Engineer: The site on this STAS-like domain-containing protein from Bacillales sets phenylalanines among charged side chains, so a binder must cover a greasy surface in polar surroundings.

The target sequence is: MDGRLLIVKDEVDSISFNRDGDVIFDLIFSAFKRNEKVIVSFEDIYAVNTSFVNSAFIELLEFFSFEEIMKNLKFINSTKQINSTIIKRFKTEVAEKEKLQTT

The starting nanobody is: QVQLVESGGGLVQAGGSLRLSCAASGSDISINALGWYRQAPGKQRELVAAITILGSTKYADSVKGRFTISRDNAKNTVYLQMNSLKPGDTAVYYCNLLRKLRGQRYDYWGQGTQVTVSS

The predicted pose of the binder on its target:
């Protein structure tokens, strides 16, 4: 196994609000600053909303490239809904950032 | 507090080179995202070059192949090497440091250094 395990249910009381995502973000950000990979576990969680996803993961794009995030961040014990929500938000945000960069 | 001080600007002939420096204090650049932006008269500030915390770089299309961003963590300094300068590169150049602390994002700017490219 390569990376630091982060179990979402152990770190936050709920996953409904931006501040819940900020907790997860801070843990990932701290690990990335130490050049450590992170494995995020959604054990006992079967859906997330865009607010949590934005705060926890999408905000990483302000500090890291998408390629760096994909290399250093992995998800386990996830569901199709969680994966779809995360992927959709990253695709949208990457496309928006490329638009601003080219103009 | 965090302070950024740019230097190395000036007047240069087209085709020439300049190296901009940005000395940071109050924050370790090795754990922050860094960039160079520029603003020409009557235009919006635009990204020129950026370097991520993990070292990936990106450049505006207009400067690719001519400009290089780099950093020296020991000197807490970020650089912009500008080669093959054109009159269109004339602008005030700003250093930028993006910091995340306790869930808050802080965006720091220097005062800018003028680069003027004459034909």
């Amino acid at each position: 196994m390569d990376g630091r395990l982060l179990i979402v249910k152990d770190e936050v009381d709920s996953i409904s609000f931006n501040r819940d995502g900020d907790v997860i973000f801070d843990l990932i950000f701290s690990a990335f600053k130490r050049n450590e990979k992170v494995i995020v576990s959604f054990e006992d969680i079967y859906a997330v909303n865009t607010s949590f996803v934005n705060s926890a993961f999408i905000e990483l794009l302000e500090f890291f490239s998408f390629e760096e995030i994909m290399k250093n961040l992995k998800f386990i014990n996830s569901t199709k809904q969680i994966n779809s929500t995360i992927i959709k938000r990253f695709k949208t945000e990457v496309a928006e950032k490329e638009k601003l960069q080219t103009t | 507090q965090v302070q950024l001080v740019e230097s190395g600007g000036g007047l240069v002939q087209a085709g020439g080179s300049l190296r901009l420096s940005c000395a940071a204090s109050g924050s370790d650049i090795s754990i922050n995202a860094l960039g160079w932006y520029r603003q020409a008269p009557g235009k919006q500030r635009e990204l020129v070059a950026a370097i991520t915390i993990l070292g990936s770089t990106k450049y505006a299309d207009s400067v690719k192949g001519r400009f290089t961003i780099s950093r020296d963590n020991a000197k807490n300094t970020v650089y912009l090497q500008m080669n093959s300068l054109k009159p269109g590169d004339t602008a005030v150049y700003y250093c930028n440091l993006l910091r995340k602390l306790r869930g808050q994002r802080y965006d720091y700017w220097g005062q800018g250094t003028q680069v003027t490219v004459s034909s």

How do they meet?

Analyst: Every structure and outcome here comes from computation, with nothing measured. Numbering is sequential along each chain, not by an antibody scheme. Binder Ala33, Ile53, Leu98 and Lys100 together cover target Phe25, Phe29, Phe63 and Phe64, while binder Thr52, Leu54 and Ser56 meet target Glu68. Each trial changes the best binder so far, the parent sequence, and is compared with it.

Engineer: What does I31D do in CDR1?

Analyst: It ranks higher and becomes the parent sequence. Ile31 rests against target Lys33, whereas Asp31 forms a salt bridge with it, so charge pairing probably explains the gain.

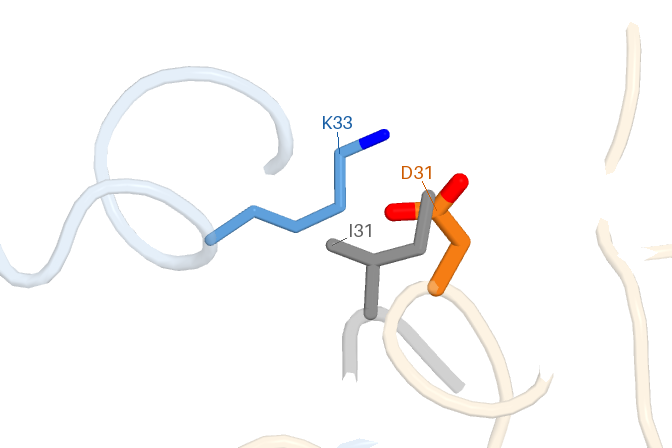
I31D beside target Lys33, with the old side chain gray, the new one orange and target residues blue. Throughout, dashed lines are the polar contacts of just the one model drawn; some don't hold up in repeat predictions, and the text doesn't count them.

Engineer: And D31I/K58Y, across CDR1 and CDR2?

Analyst: It scores far below the parent sequence, with no reliable placement on the target. The reversion removes the charge that pairs with target Lys33, and Tyr58 replaces a lysine that only grazes target Gln101. Their effects cannot be separated.

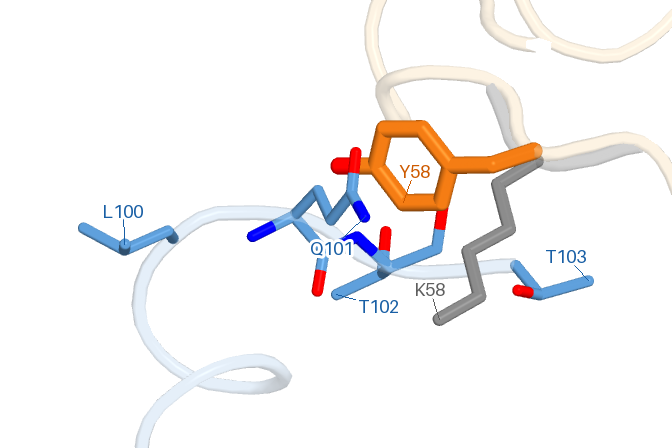
K58Y laid onto the earlier pose, near target Gln101 and Thr102.

Engineer: What about I53T in CDR2?

Analyst: It ranks far lower. Ile53 nestles against target Phe29, Phe63 and Phe64, with a backbone hydrogen bond to Phe63. Smaller, polar threonine may cover those rings poorly, though the variant has no dependable pose to inspect.

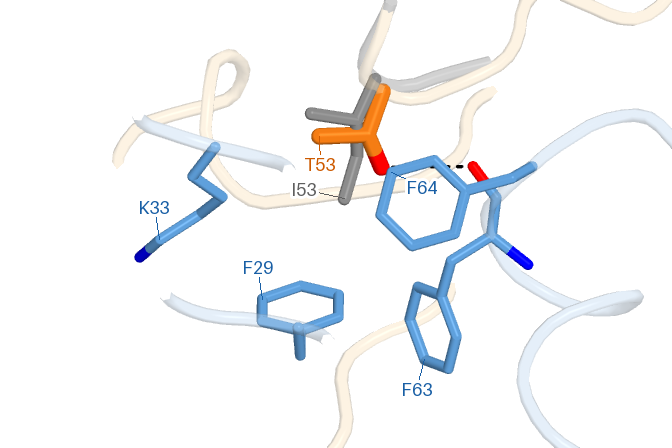
I53T among target Phe29, Lys33, Phe63 and Phe64.

Engineer: How does D31Y/L54H fare?

Analyst: It underperforms badly in silico, and its binding geometry is uncertain. Tyr31 cannot form the salt bridge to target Lys33, and in CDR2 a more polar histidine replaces the leucine lying against target Phe64 and Glu68. Either could hurt.

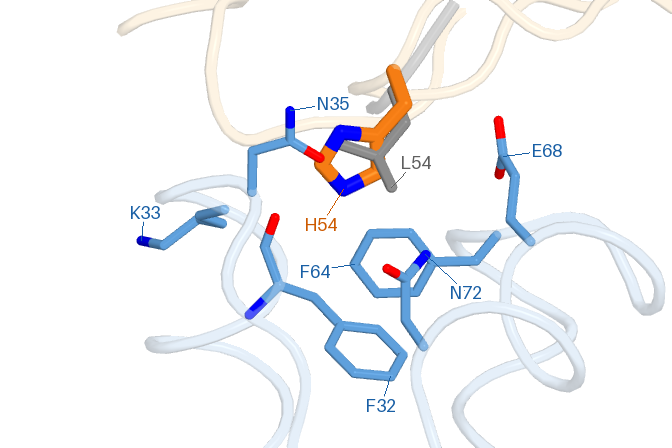
L54H laid onto the earlier pose, near target Asn35, Phe64 and Glu68.

Engineer: And D31I/L54E?

Analyst: This pair ranks far lower, again without a trustworthy pose. Asp31's charge is gone, and Glu54 would put an acid near target Glu68. Repulsion is plausible, but this trial does not isolate it.

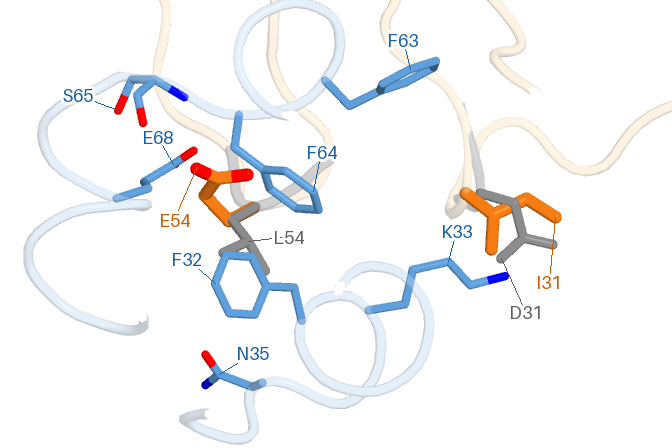
D31I/L54E laid onto the earlier pose, near target Lys33, Phe64 and Glu68.

Engineer: What happens with L98K in CDR3?

Analyst: The modelled interface improves, and Lys98 is kept. The contacts do not explain why: Leu98 leans on target Glu62 and Phe63, lysine scarcely reaches them, and binder Ser56 loses a hydrogen bond to target Glu68. A positive charge may simply suit this acidic neighbourhood.

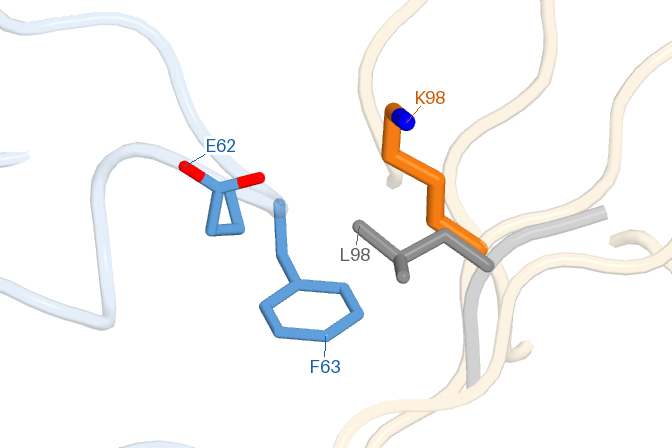
L98K beside target Glu62 and Phe63.

Engineer: What does I53T do on this background?

Analyst: It scores far below the parent sequence. Thr53 keeps the backbone bond to target Phe63 and adds another hydrogen bond there, but stops packing against target Phe29, Lys33 and Phe63. Apparently the polar gains, including a salt bridge from binder Arg105 to target Glu59, do not repay the lost packing.

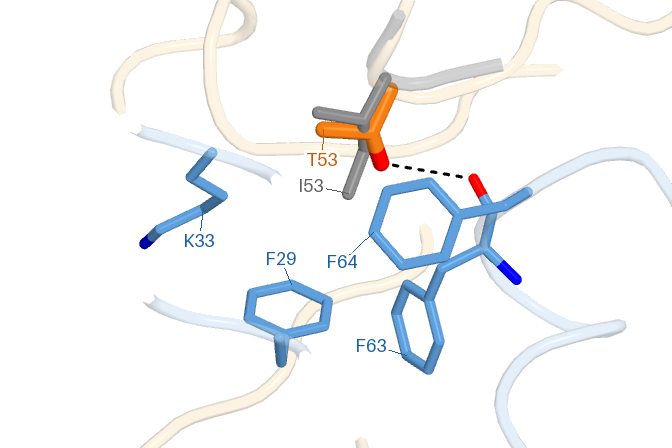
I53T with target Phe29, Lys33, Phe63 and Phe64.

Engineer: And L54I?

Analyst: The modelled interface deteriorates. Ile54 still meets target Phe64 and Glu68 but loses target Asn35, although binder Ser56 regains its hydrogen bond. Branching closer to the backbone may fit less well here.

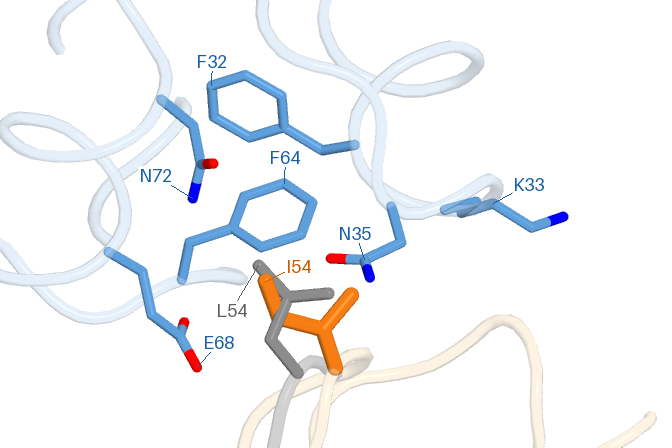
L54I near target Asn35, Phe64 and Glu68.

Engineer: What about I53T/K100N, across CDR2 and CDR3?

Analyst: It outperforms the parent sequence in silico, and both changes carry forward. Lys100's salt bridges to target Asp22 and Glu59 disappear. Asn100 keeps contact with target Phe25 and Phe63, adds Phe29 and hydrogen-bonds to Asp26, while binder Lys98 gains a salt bridge to target Glu62. Since I53T alone ranks far lower on the same parent sequence, K100N makes the difference, perhaps by covering the Phe29 ring that threonine leaves bare.

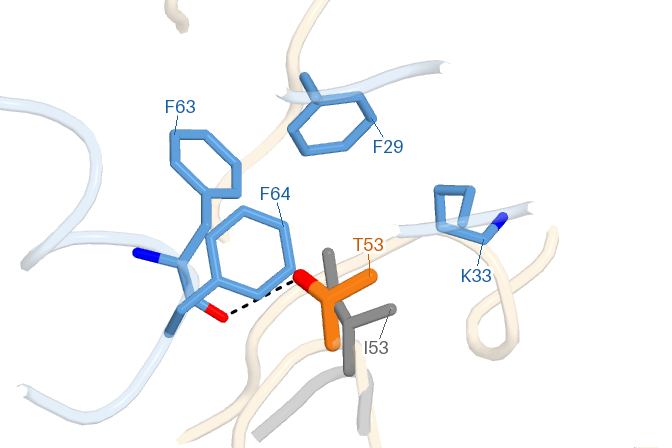
I53T beside target Phe29, Lys33, Phe63 and Phe64.

Engineer: How does Q104R fare in CDR3?

Analyst: It ranks about level, so the parent sequence stays. Gln104 hydrogen-bonds to target Asp22, while arginine finds no lasting partner, suggesting that this bond contributes little.

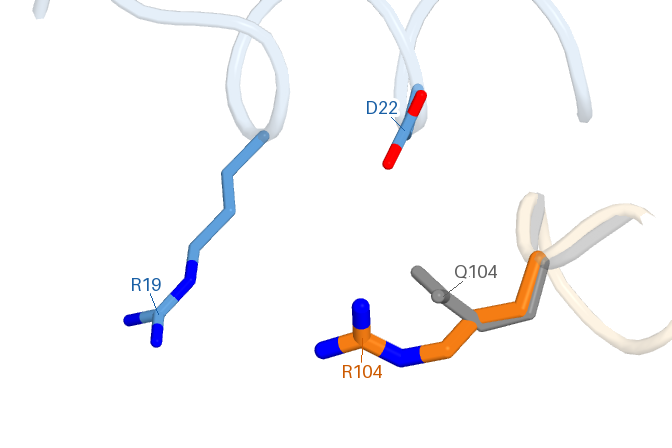
Q104R near target Arg19 and Asp22.

Engineer: And I29V/T53V?

Analyst: The pair scores above the parent sequence and replaces it. Valine has a methyl where threonine has a hydroxyl, and Val53 regains packing against target Phe29 and Phe63 while keeping the backbone bond. Binder position 29, in CDR1, makes no persistent target contact either way. Restored packing is a plausible cause, but neither change is tested alone.

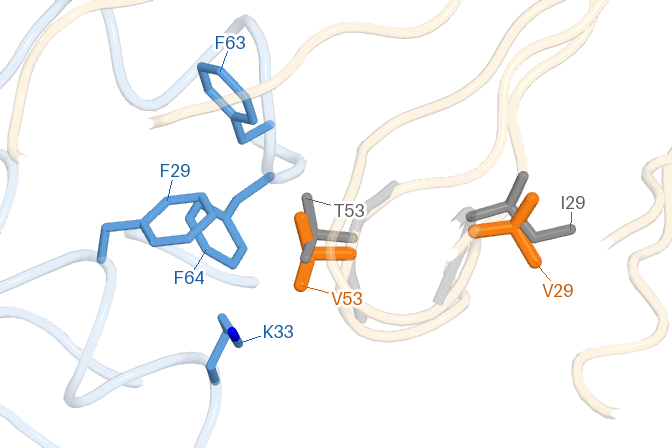
I29V/T53V with target Phe29, Lys33, Phe63 and Phe64.

Engineer: What does R105Y do in CDR3?

Analyst: It ranks lower. Arg105 forms salt bridges with target Asp22 and Glu59, hydrogen-bonds to the target Ser55 backbone and lies against target Phe25 and Phe63. Tyrosine offers only packing against target Glu62 and Phe63, and binder Gly103 loses its backbone bond to target Asp26. The lost polar network probably matters.

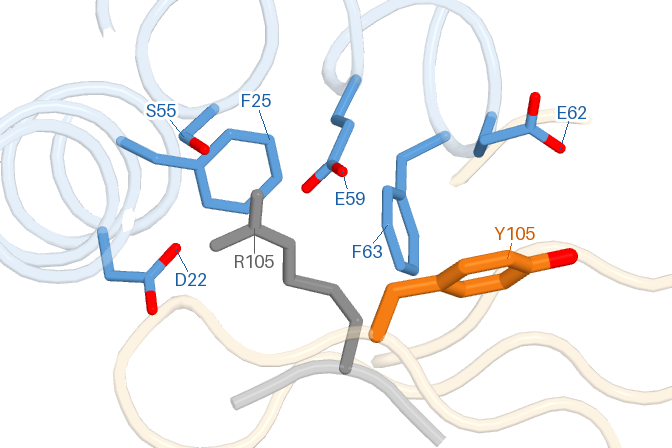
R105Y among target Asp22, Phe25, Ser55, Glu59, Glu62 and Phe63.

Engineer: What about Q104L?

Analyst: The ranking is essentially unchanged, and Gln104 stays. Leucine gives up the hydrogen bond and merely brushes target Asp22, again suggesting a tolerant position.

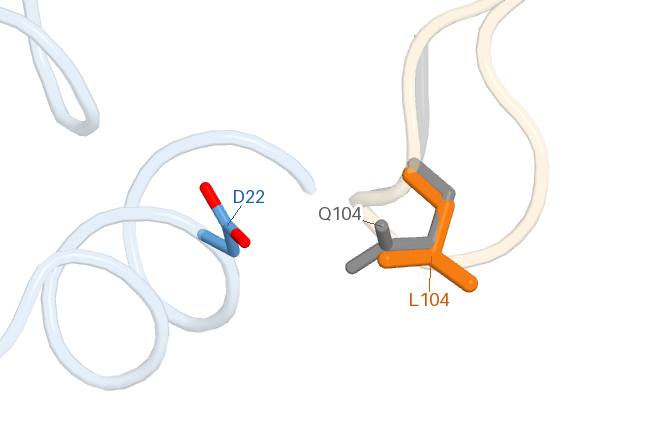
Q104L beside target Asp22.

Engineer: And D31Y/G55N?

Analyst: It underperforms in silico. Tyr31 keeps contact with target Lys33 but loses the salt bridge, while CDR2 position 55 hardly reaches target Glu68 as either residue. The missing charge pair is a likely cost, though replacing a flexible glycine could contribute.

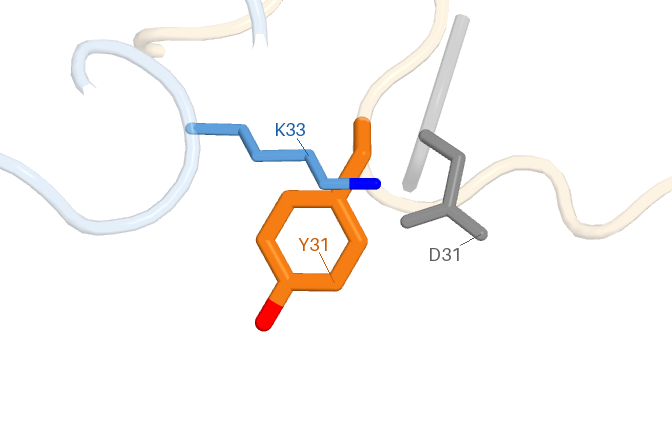
D31Y beside target Lys33.

Engineer: How does L54I/R105S fare?

Analyst: It scores below the parent sequence. Ile54 retains leucine's contacts with target Phe64 and Glu68, but Ser105 keeps only target Phe63, losing arginine's salt bridges. Binder Gly103 also loses its bond to target Asp26, while binder Ser56 gains bonds to target Glu68. Both changes may cost something, given the earlier L54I result.

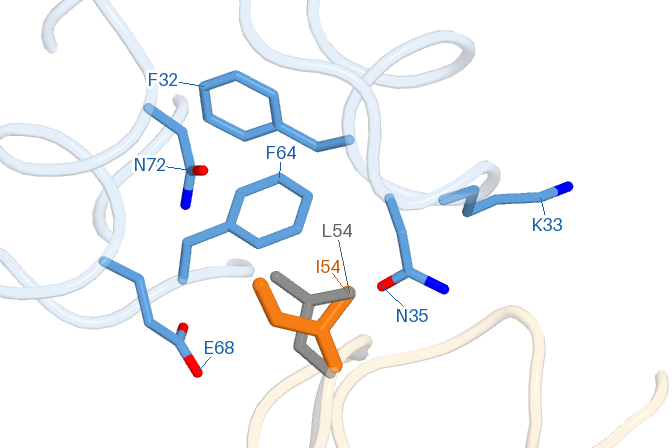
L54I with target Asn35, Phe64 and Glu68.

Engineer: And N100G/R102G in CDR3?

Analyst: The modelled interface deteriorates sharply. Without a side chain, Gly100 only skims target Phe25, Asp26, Phe29 and Phe63. Gly102 loses arginine's faint contact with target Asp26. Removing Asn100's packing and hydrogen bond could explain this, but two glycines may also loosen the loop, and neither change is isolated.

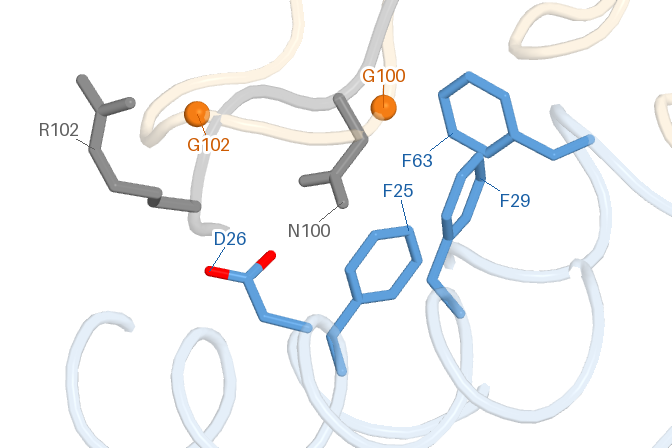
N100G/R102G near target Phe25, Asp26, Phe29 and Phe63.

Engineer: Which design ranks highest overall?

Analyst: The one carrying I29V/I31D/I53V/L98K/K100N, which scores far above the start and has a confidently predicted interface.

Its sequence is: QVQLVESGGGLVQAGGSLRLSCAASGSDVSDNALGWYRQAPGKQRELVAAITVLGSTKYADSVKGRFTISRDNAKNTVYLQMNSLKPGDTAVYYCNLKRNLRGQRYDYWGQGTQVTVSS

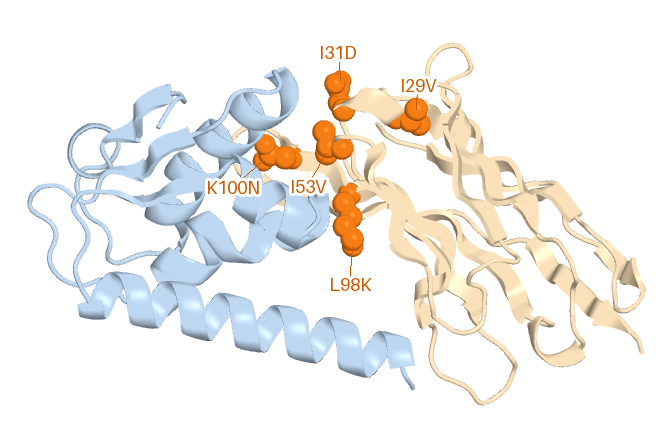
The final complex, with the target pale blue, the binder pale orange and side chains that differ from the start as orange spheres.

Engineer: What does this target want from a binder?

Analyst: The predictions favor a covered aromatic patch with matched charges around it. At binder position 53, that means a nonpolar branched side chain such as valine against target Phe29, Phe63 and Phe64, with binder Leu54 alongside. At position 100, asparagine both covers rings and hydrogen-bonds to target Asp26.

Around that centre, they favor binder Asp31 facing target Lys33, binder Lys98 near target Glu62, and binder Arg105 spanning target Asp22 and Glu59. Position 104 tolerates both replacements tried.

They disfavor isoleucine at 54, tyrosine at 105, and threonine at 53 unless Asn100 accompanies it. Less certainly, because the evidence comes from paired changes, they argue against removing the acid at 31, placing polar residues at 54, or stripping CDR3 side chains down to glycine.